The target is the Flp pilus assembly protein CpaF, an ATPase from an unclassified Microbacterium; the sequence shown may be one domain of it.

Target sequence: MMMSVDVPDPDVDAGQVIVSLTVFSADPIDQLASFGTERAAGESEHRYSLGTITFDQPDWNARIDQLESALDTLLDFLDPLPEAVLHAEGTVVRIFMTLPRGAETISARLVRRLANLNVTLWIDT
Starting binder, the first working design: MRRRSRTRRFRLPEGEEVVRRLDERGRLRTLRIRVRGDRVTIELSGGSAEVRFDREDIIDVEL

The predicted pose of the binder on its target:
């Protein structure tokens, strides 16, 4: 059975994938100072915008690879941070990710990387 | 009444976690996390959700 050669209909979905990495913290994070803090006067929370990657890949297999690469690129900014900083109370490490087709696929390795870095996925359709 | 995240142990390699919740208009919202081989597919029927994987293979979800 050669069913695997048929290109899935999801490949025609040209919807744009947007991924971004933001760190919210109760206290300043000196290691992220270069990304700035988006904090209004009187607010107690610090916000660091580490990056945004946008792509539009209609080919299903290439889309998985491109999402993997995009997420790895963003997560690399977290590598210099101490584990205690990433897991501190009052700190939220968030990846925002759109699901323009209602679903996206990532590797089990990447899932484990997200877990090790204490990342919350915020997904949006 | 306040609803907290549903917690499921996420097993590799194969498995599927499904979380369902009615939104405030009574529409069914479904989050699926499906593991097949080394691929993990995250599917959401609508709106937004928060998902956190932890080191102990527990999935925290707020749908």

Every effect reported here rests on a structure prediction model's own judgment of the interface; the structures are computed too, and nothing has been measured.

## Variant 1

The mutations are phenylalanine in place of Val40 and isoleucine in place of Ala49. Val40, on the binder's strand 4, pairs backbone to backbone with the target's Ile106 and rests its side chain against the target's Val111. Ala49, on strand 5, pairs the same way with the target's Ile123 and also touches its side chain.

The variant is likely a much looser binder than the working design, which stays unchanged. The model settles on no placement it trusts, so the new contacts can't be read. Both replacements are bulkier, and crowding is a plausible cause, but the two are not separated.

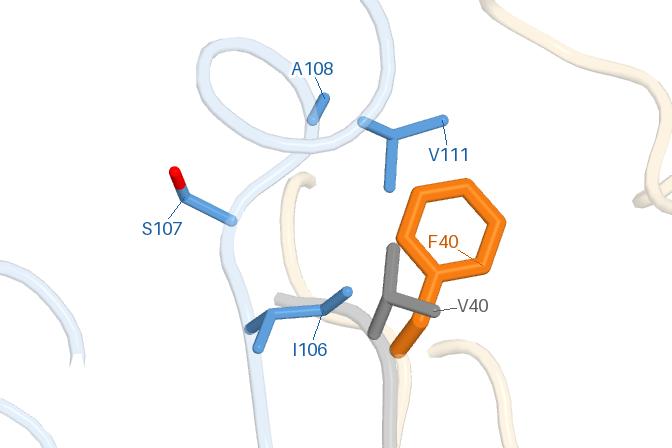
Phenylalanine in place of Val40, near the target's Ile106, Ser107, Ala108 and Val111; the old side chain is gray, the new one orange and the target's residues blue. The close-ups each come from a single predicted structure, whose polar contacts are dashed; the discussion ignores those that don't recur across predictions.

## Variant 2

Serine goes in place of Val40 and methionine in place of Phe53. Val40 is again the residue beside the target's Val111. Phe53, on strand 5, touches that same valine.

Predicted affinity flag: down, and steeply. The working design stands. Again no reliable placement emerges. Serine is small and polar, so it probably offers Val111 a poorer nonpolar partner than valine does; how much methionine contributes is unknown.

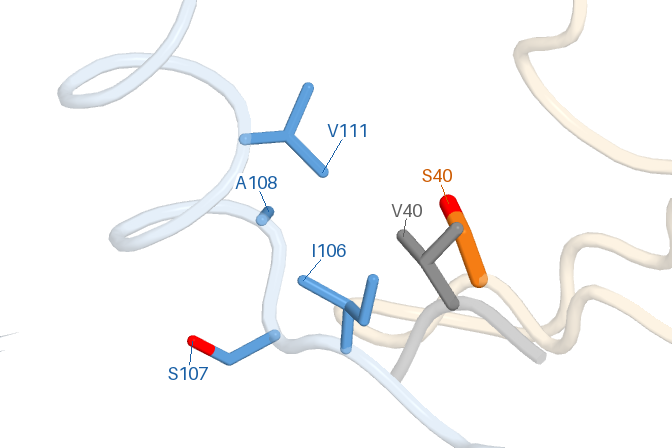
Serine in place of Val40, near the target's Ile106, Ser107, Ala108 and Val111.

## Variant 3

Alanine goes in place of Gly47 and glutamate in place of Asp54. Gly47 sits in the loop between strands 4 and 5, where its backbone makes two hydrogen bonds with the target's Thr125, one of them to that residue's backbone. Asp54, at the end of strand 5, only grazes the target's Ala115.

From what the model says, the pair likely diminishes binding, and the working design is kept. Ala47 holds the backbone-to-backbone bond but loses the other, while Glu54 is as marginal as Asp54 was. Elsewhere, the binder's Arg55 loses its salt bridge with the target's Glu83, a lost charge pairing that may explain part of the drop.

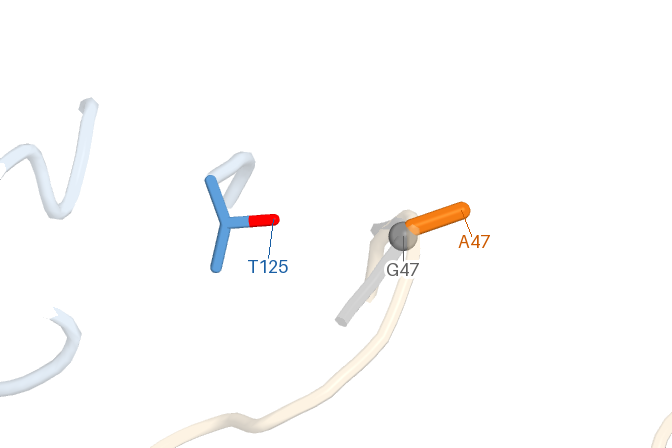
Alanine in place of Gly47, near the target's Thr125.

## Variant 4

Alanine goes in place of Thr7 and isoleucine in place of Val51. Thr7 lies in a loop with no steady contact to the target. Val51, on strand 5, pairs backbone to backbone with the target's Leu121.

The variant likely binds about on par with the working design, so nothing is carried forward. Ile51 keeps the pairing with Leu121, and Ala7 is as remote as Thr7. Isoleucine and valine are similar nonpolar residues, which fits the small effect.

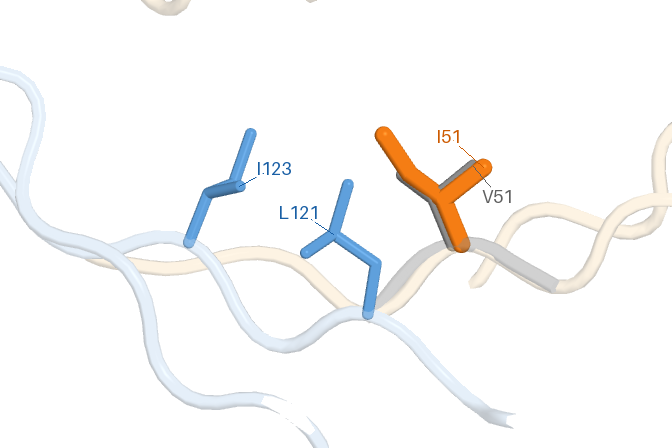
Isoleucine in place of Val51, near the target's Leu121 and Ile123.

## Variant 5

Four mutations come together: leucine in place of Ile42, arginine in place of Gly46, leucine in place of Ser48 and threonine in place of Asp54. Ile42, on strand 4, pairs with the backbone of the target's Glu104. Ser48 opens strand 5 against the target's Trp122 and Asp124. Gly46 and Asp54 are marginal, near the target's Thr125 and Ala115.

Predicted affinity flag: up. All four mutations are carried forward into a new working design. Leu42 keeps the backbone pairing, Leu48 touches the same two residues as serine did, and positions 46 and 54 remain marginal. The binder's Glu50 trades a salt bridge with the target's Arg94 for a hydrogen bond to Trp122. Leucine's larger nonpolar side chain may suit Trp122 better than serine, though the gain belongs to the set.

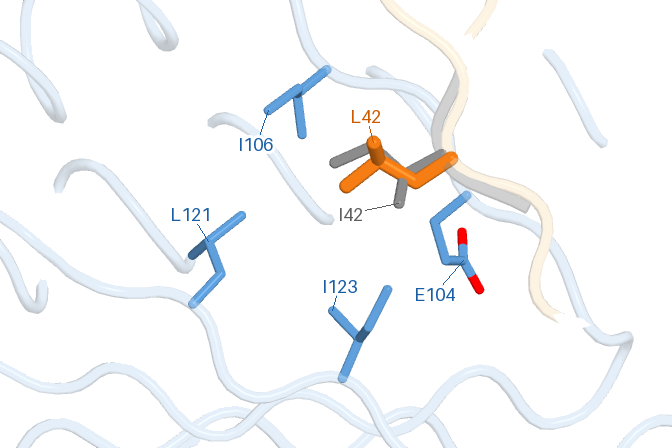
Leucine in place of Ile42, near the target's Glu104, Ile106, Leu121 and Ile123.

## Variant 6

The mutations are glutamine in place of Arg2, isoleucine in place of Arg39, alanine in place of Leu48 and glycine in place of Arg55. Arg2 has no steady contact. Arg39, on strand 4, lies against the target's Thr105, and Leu48 against Trp122 and Asp124. Arg55, in the loop after strand 5, forms a salt bridge with the target's Glu83 and hydrogen bonds to His87 and to the backbone of Asn116.

From what the model says, this set likely diminishes binding, and the working design holds. Ile39 and Ala48 still meet their old neighbors, but Gly55 merely brushes Ala115. Having no side chain, glycine cannot answer Glu83's charge, which is the clearest loss here.

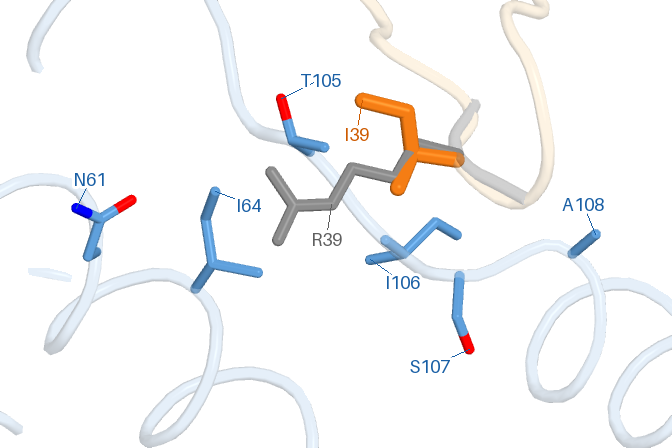
Isoleucine in place of Arg39, near the target's Asn61, Ile64, Thr105, Ile106, Ser107 and Ala108.

## Variant 7

Leucine goes in place of Arg2, aspartate in place of Leu31, aspartate in place of Glu50 and alanine in place of Arg52. Arg2 is away from the target, and Leu31, on strand 3, comes only loosely near Ile123. Glu50, on strand 5, touches the target's Thr120 and Trp122 and hydrogen-bonds to the latter. Arg52, on the same strand, hydrogen-bonds to Asn118.

The variant is likely far looser than the working design, which is retained. No trustworthy placement is available to show what replaces these contacts. Asp50 keeps the charge on a shorter side chain and Ala52 cannot make a side-chain hydrogen bond, so either could contribute.

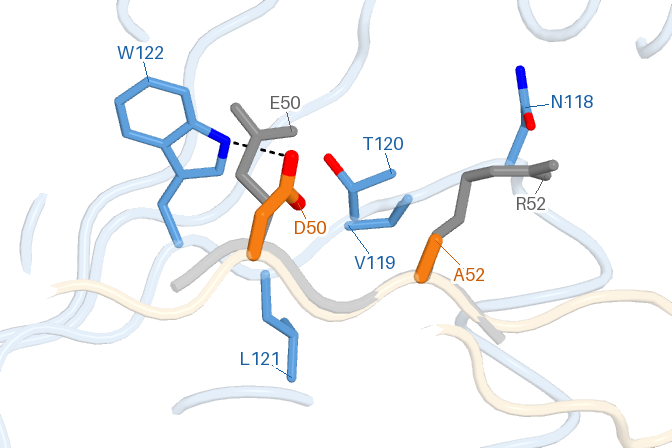
Aspartate in place of Glu50 and alanine in place of Arg52, near the target's Asn118, Val119, Thr120, Leu121 and Trp122.

## Variant 8

Leucine goes in place of Asp38, serine in place of Arg39, glutamate in place of Ser45 and valine in place of Arg55. Asp38, in the loop before strand 4, pairs backbone to backbone with the target's Ala108. Arg39 touches Thr105, Ser45 is marginal near Thr125, and Arg55 holds Glu83, His87 and Asn116.

Predicted affinity flag: down by a large margin; the working design is unchanged. Leu38 loses the backbone bond. Ser39 moves to the target's Ser107 and bonds to the backbone of Ala108, while Val55 keeps only a contact with Ala115. The binder's Leu44 and Gly47 also lose their backbone pairings with Gly102 and Thr125. The likeliest reading is a disturbed strand edge, with no single mutation to blame.

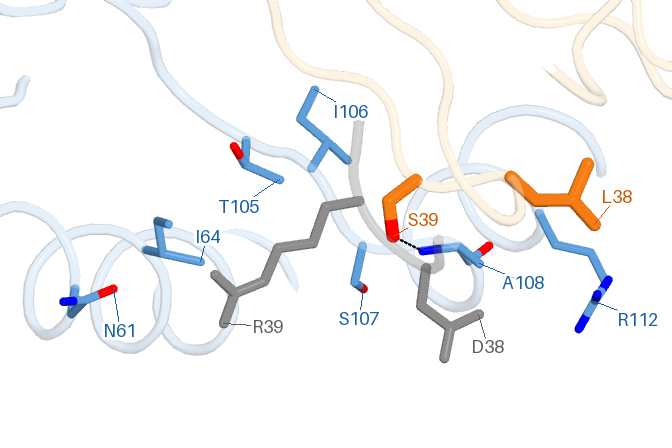
Serine in place of Arg39 and leucine in place of Asp38, near the target's Asn61, Ile64, Thr105, Ile106, Ser107, Ala108 and Arg112.

## Variant 9

Alanine goes in place of Leu12, phenylalanine in place of Leu42, alanine in place of Leu44 and lysine in place of Glu50. Leu12, in a loop, touches the target's Val111. Leu42 pairs with the backbone of Glu104. Leu44, also on strand 4, pairs with Gly102 and covers Ile123 and Thr125. Glu50 meets Thr120 and Trp122.

From what the model says, the set likely diminishes binding, and the working design remains. Phe42 gains contacts with the target's Ile106 and Ile123, but Ala12 touches nothing and Ala44 keeps only its backbone bond. Lys50 still lies on Trp122 without the hydrogen bond. The two alanines remove nonpolar surface, which may outweigh what phenylalanine adds.

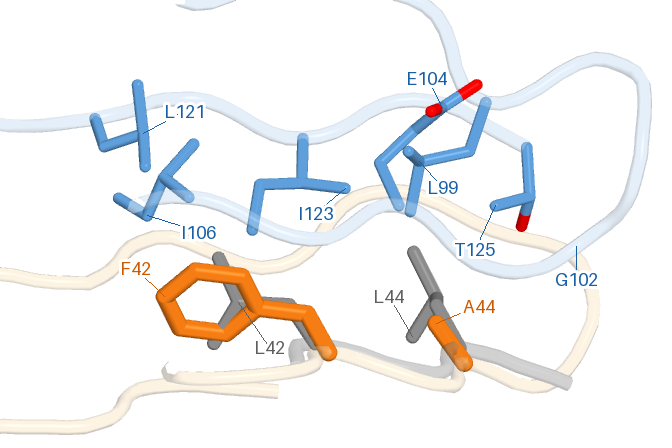
Phenylalanine in place of Leu42 and alanine in place of Leu44, near the target's Leu99, Gly102, Glu104, Ile106, Leu121, Ile123 and Thr125.

## Variant 10

Proline goes in place of Arg6 and glutamate in place of Pro13. Both old residues sit in loops, and neither has a steady contact with the target.

The variant is likely a tighter binder than the working design, so both mutations are carried forward. Pro6 and Glu13 don't touch the target either. The contacts therefore don't explain the gain; an effect on the binder's own fold is possible but not shown.

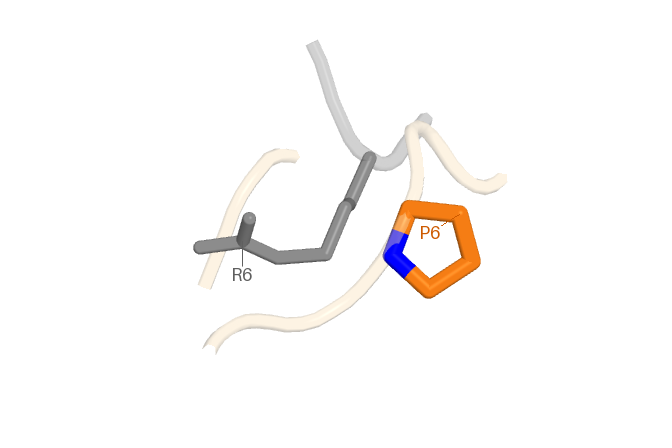
Proline in place of Arg6, with no target residue close enough to be drawn.

## Variant 11

Isoleucine goes in place of Asp38, leucine in place of Glu50, alanine in place of Val51 and glutamine in place of Phe53. Asp38 and Val51 pair through their backbones with the target's Ala108 and Leu121. Glu50 holds Thr120 and Trp122. Phe53 now lies among the target's Ile106, Val111 and Leu114.

Predicted affinity flag: sharply down. The working design is kept. The model offers no dependable placement. Glutamine is polar where Phe53 meets three nonpolar residues, a likely mismatch, though three other mutations accompany it.

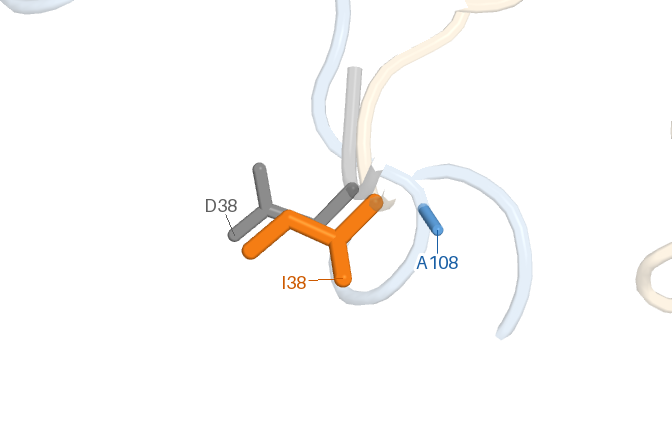
Isoleucine in place of Asp38, near the target's Ala108.

## Variant 12

Aspartate goes in place of Leu44, histidine in place of Leu48, valine in place of Ala49 and phenylalanine in place of Arg55. Leu44 covers Ile123 and Thr125, Leu48 lies on Trp122 and Asp124, and Ala49 pairs with Ile123. Arg55 keeps its salt bridge with Glu83 and touches Ala115 and Asn116.

From what the model says, the set likely diminishes binding severely, so the working design is untouched. No placement is reliable enough to read. Asp44 would set a charge beside the nonpolar Ile123, and Phe55 has none to offer Glu83; either swap could hurt.

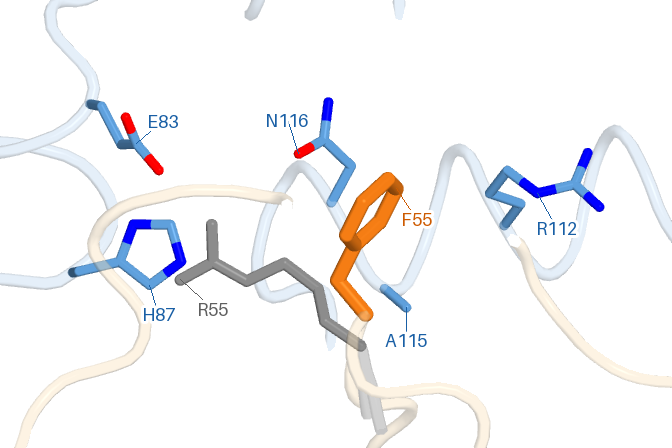
Phenylalanine in place of Arg55, near the target's Glu83, His87, Arg112, Ala115 and Asn116.

## Variant 13

Glutamine goes in place of Glu43, phenylalanine in place of Leu48, isoleucine in place of Ala49 and tyrosine in place of Arg52. Glu43, on strand 4, rests on the target's Ala103. Leu48 meets Trp122 and Asp124, Ala49 pairs with Ile123, and Arg52 bonds to Asn118.

The variant is likely looser than the working design, which stands. All four replacements keep their predecessors' contacts, and Tyr52 adds Val119 and Thr120. Yet the binder's Leu42 and Leu44 both lose touch with Ile123. The bulkier Ile49, beside that same residue, may be pushing them away.

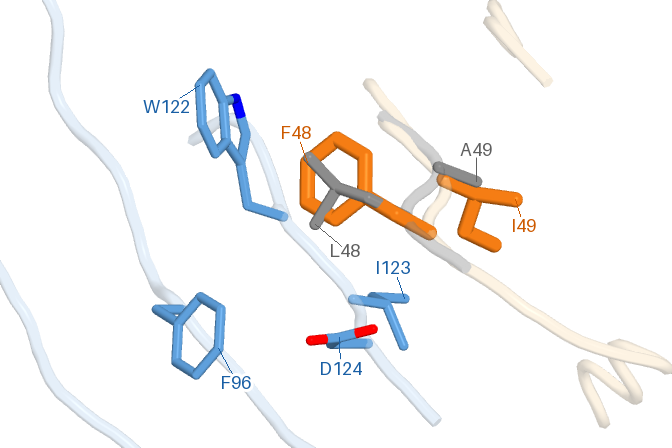
Phenylalanine in place of Leu48 and isoleucine in place of Ala49, near the target's Phe96, Trp122, Ile123 and Asp124.

## Variant 14

Alanine goes in place of Glu43, glutamate in place of Ala49, lysine in place of Glu50 and tyrosine in place of Arg55. The old residues meet, in turn, the target's Ala103; Ile123; Thr120 and Trp122; and Glu83, Ala115 and Asn116.

Predicted affinity flag: down, with a large drop. The working design goes on as before. Ala43 still touches Ala103, and Glu49 keeps its backbone bond but not its side-chain contact with Ile123. Lys50 retains only Trp122, and Tyr55 just skims Ala115. Tyrosine is uncharged, so the loss of the pairing with Glu83 probably contributes.

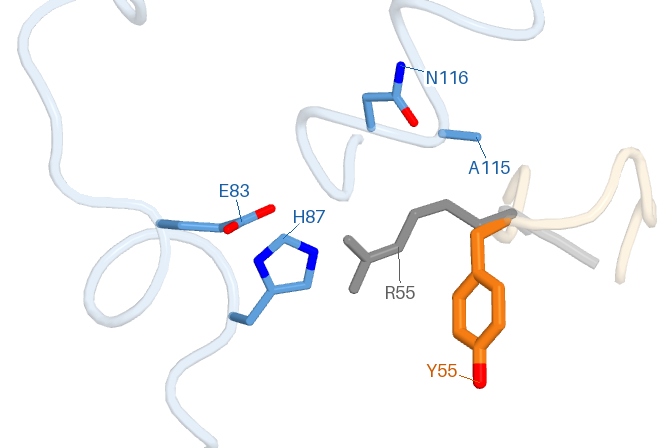
Tyrosine in place of Arg55, near the target's Glu83, His87, Ala115 and Asn116.

## Variant 15

Phenylalanine goes in place of Leu48 and lysine in place of Arg55. Leu48 lies on Trp122 and Asp124; Arg55 pairs with Glu83 and touches Ala115 and Asn116.

From what the model says, the two together likely have almost no effect on binding, and the working design is not replaced. Phe48 meets the same two residues, and Lys55 keeps the salt bridge and both neighbors. Lysine carries the same positive charge as arginine, which fits the level result.

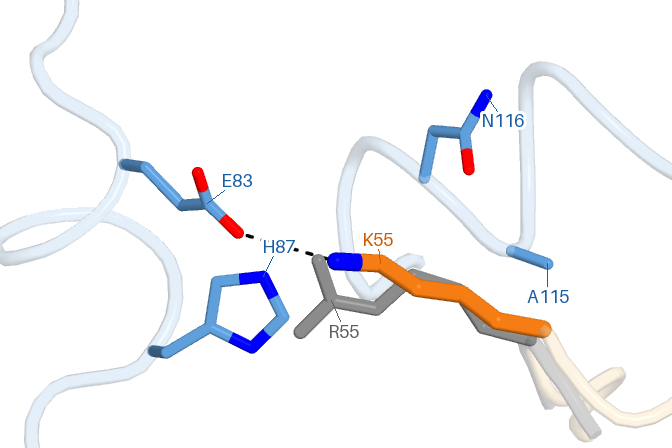
Lysine in place of Arg55, near the target's Glu83, His87, Ala115 and Asn116.

## Variant 16

Asparagine goes in place of Leu31, glutamate in place of Asp38, arginine in place of Glu43 and isoleucine in place of Leu44. Leu31 is marginal near Ile123, Asp38 pairs with Ala108, and Glu43 rests on Ala103. Leu44 pairs with Gly102 and covers Ile123 and Thr125.

The variant is likely much looser than the working design, which is kept. Glu38 and Arg43 preserve the old contacts, but Asn31 has none. Ile44 touches Ile123 while losing both the backbone bond to Gly102 and the contact with Thr125. That lost pairing may account for part of the drop.

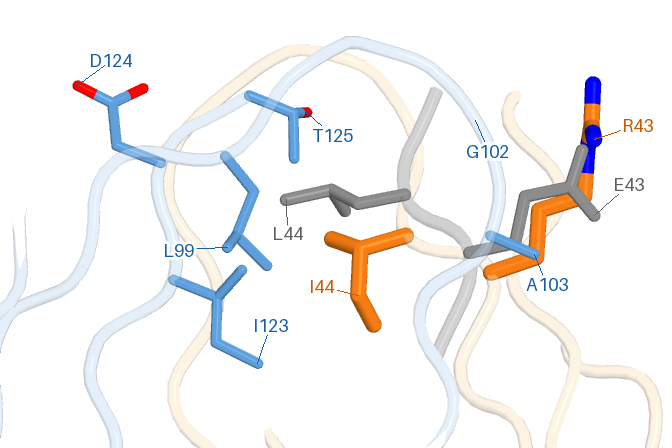
Isoleucine in place of Leu44 and arginine in place of Glu43, near the target's Leu99, Gly102, Ala103, Ile123, Asp124 and Thr125.

## Where the design ends

The best design overall is the working design from Variant 10. It differs from the start by Pro6, Glu13, Leu42, Arg46, Leu48 and Thr54, and is predicted to bind better.

Final sequence: MRRRSPTRRFRLEEGEEVVRRLDERGRLRTLRIRVRGDRVTLELSRGLAEVRFTREDIIDVEL

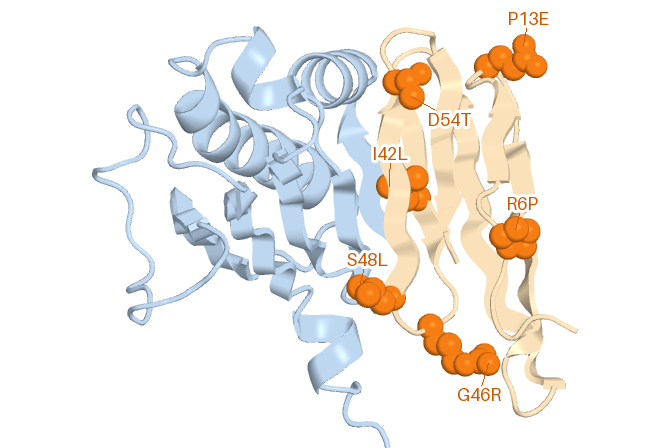
The whole final complex, target pale blue and binder pale orange, with the side chains that differ from the start as orange spheres.

## What this target wants from a binder

The predictions favor two binder strands that pair with the target's own strand edges: strand 4 along Gly102 to Ile106, and strand 5 along Leu121 to Ile123. Side chains then fill in around that pairing.

At position 40, valine is favored beside Val111; variants with a larger aromatic or a small polar residue fall far behind, each with a partner mutation. Position 53 favors phenylalanine among nonpolar neighbors, with the same caution. Position 44 favors leucine, since alanine, aspartate and isoleucine all appear in losing sets. Position 42 accepts leucine, and position 48 favors a sizable nonpolar side chain on Trp122: leucine is in the winning set and phenylalanine holds level in one variant. Position 49 favors small alanine; every larger replacement arrives in a weaker variant.

Position 55 gives the most consistent lesson. It favors a positive charge facing Glu83: lysine holds level alongside Phe48, whereas glycine, valine, phenylalanine and tyrosine all sit in losing sets. Position 50 favors glutamate over aspartate, lysine or leucine, though never tested alone.

What to avoid, on these predictions, is bulk at position 49, polar or charged groups facing Ile123 and Val111, and changes that break the backbone pairing. Residues far from the target can matter too, as Pro6 and Glu13 suggest, for reasons the contacts don't reveal.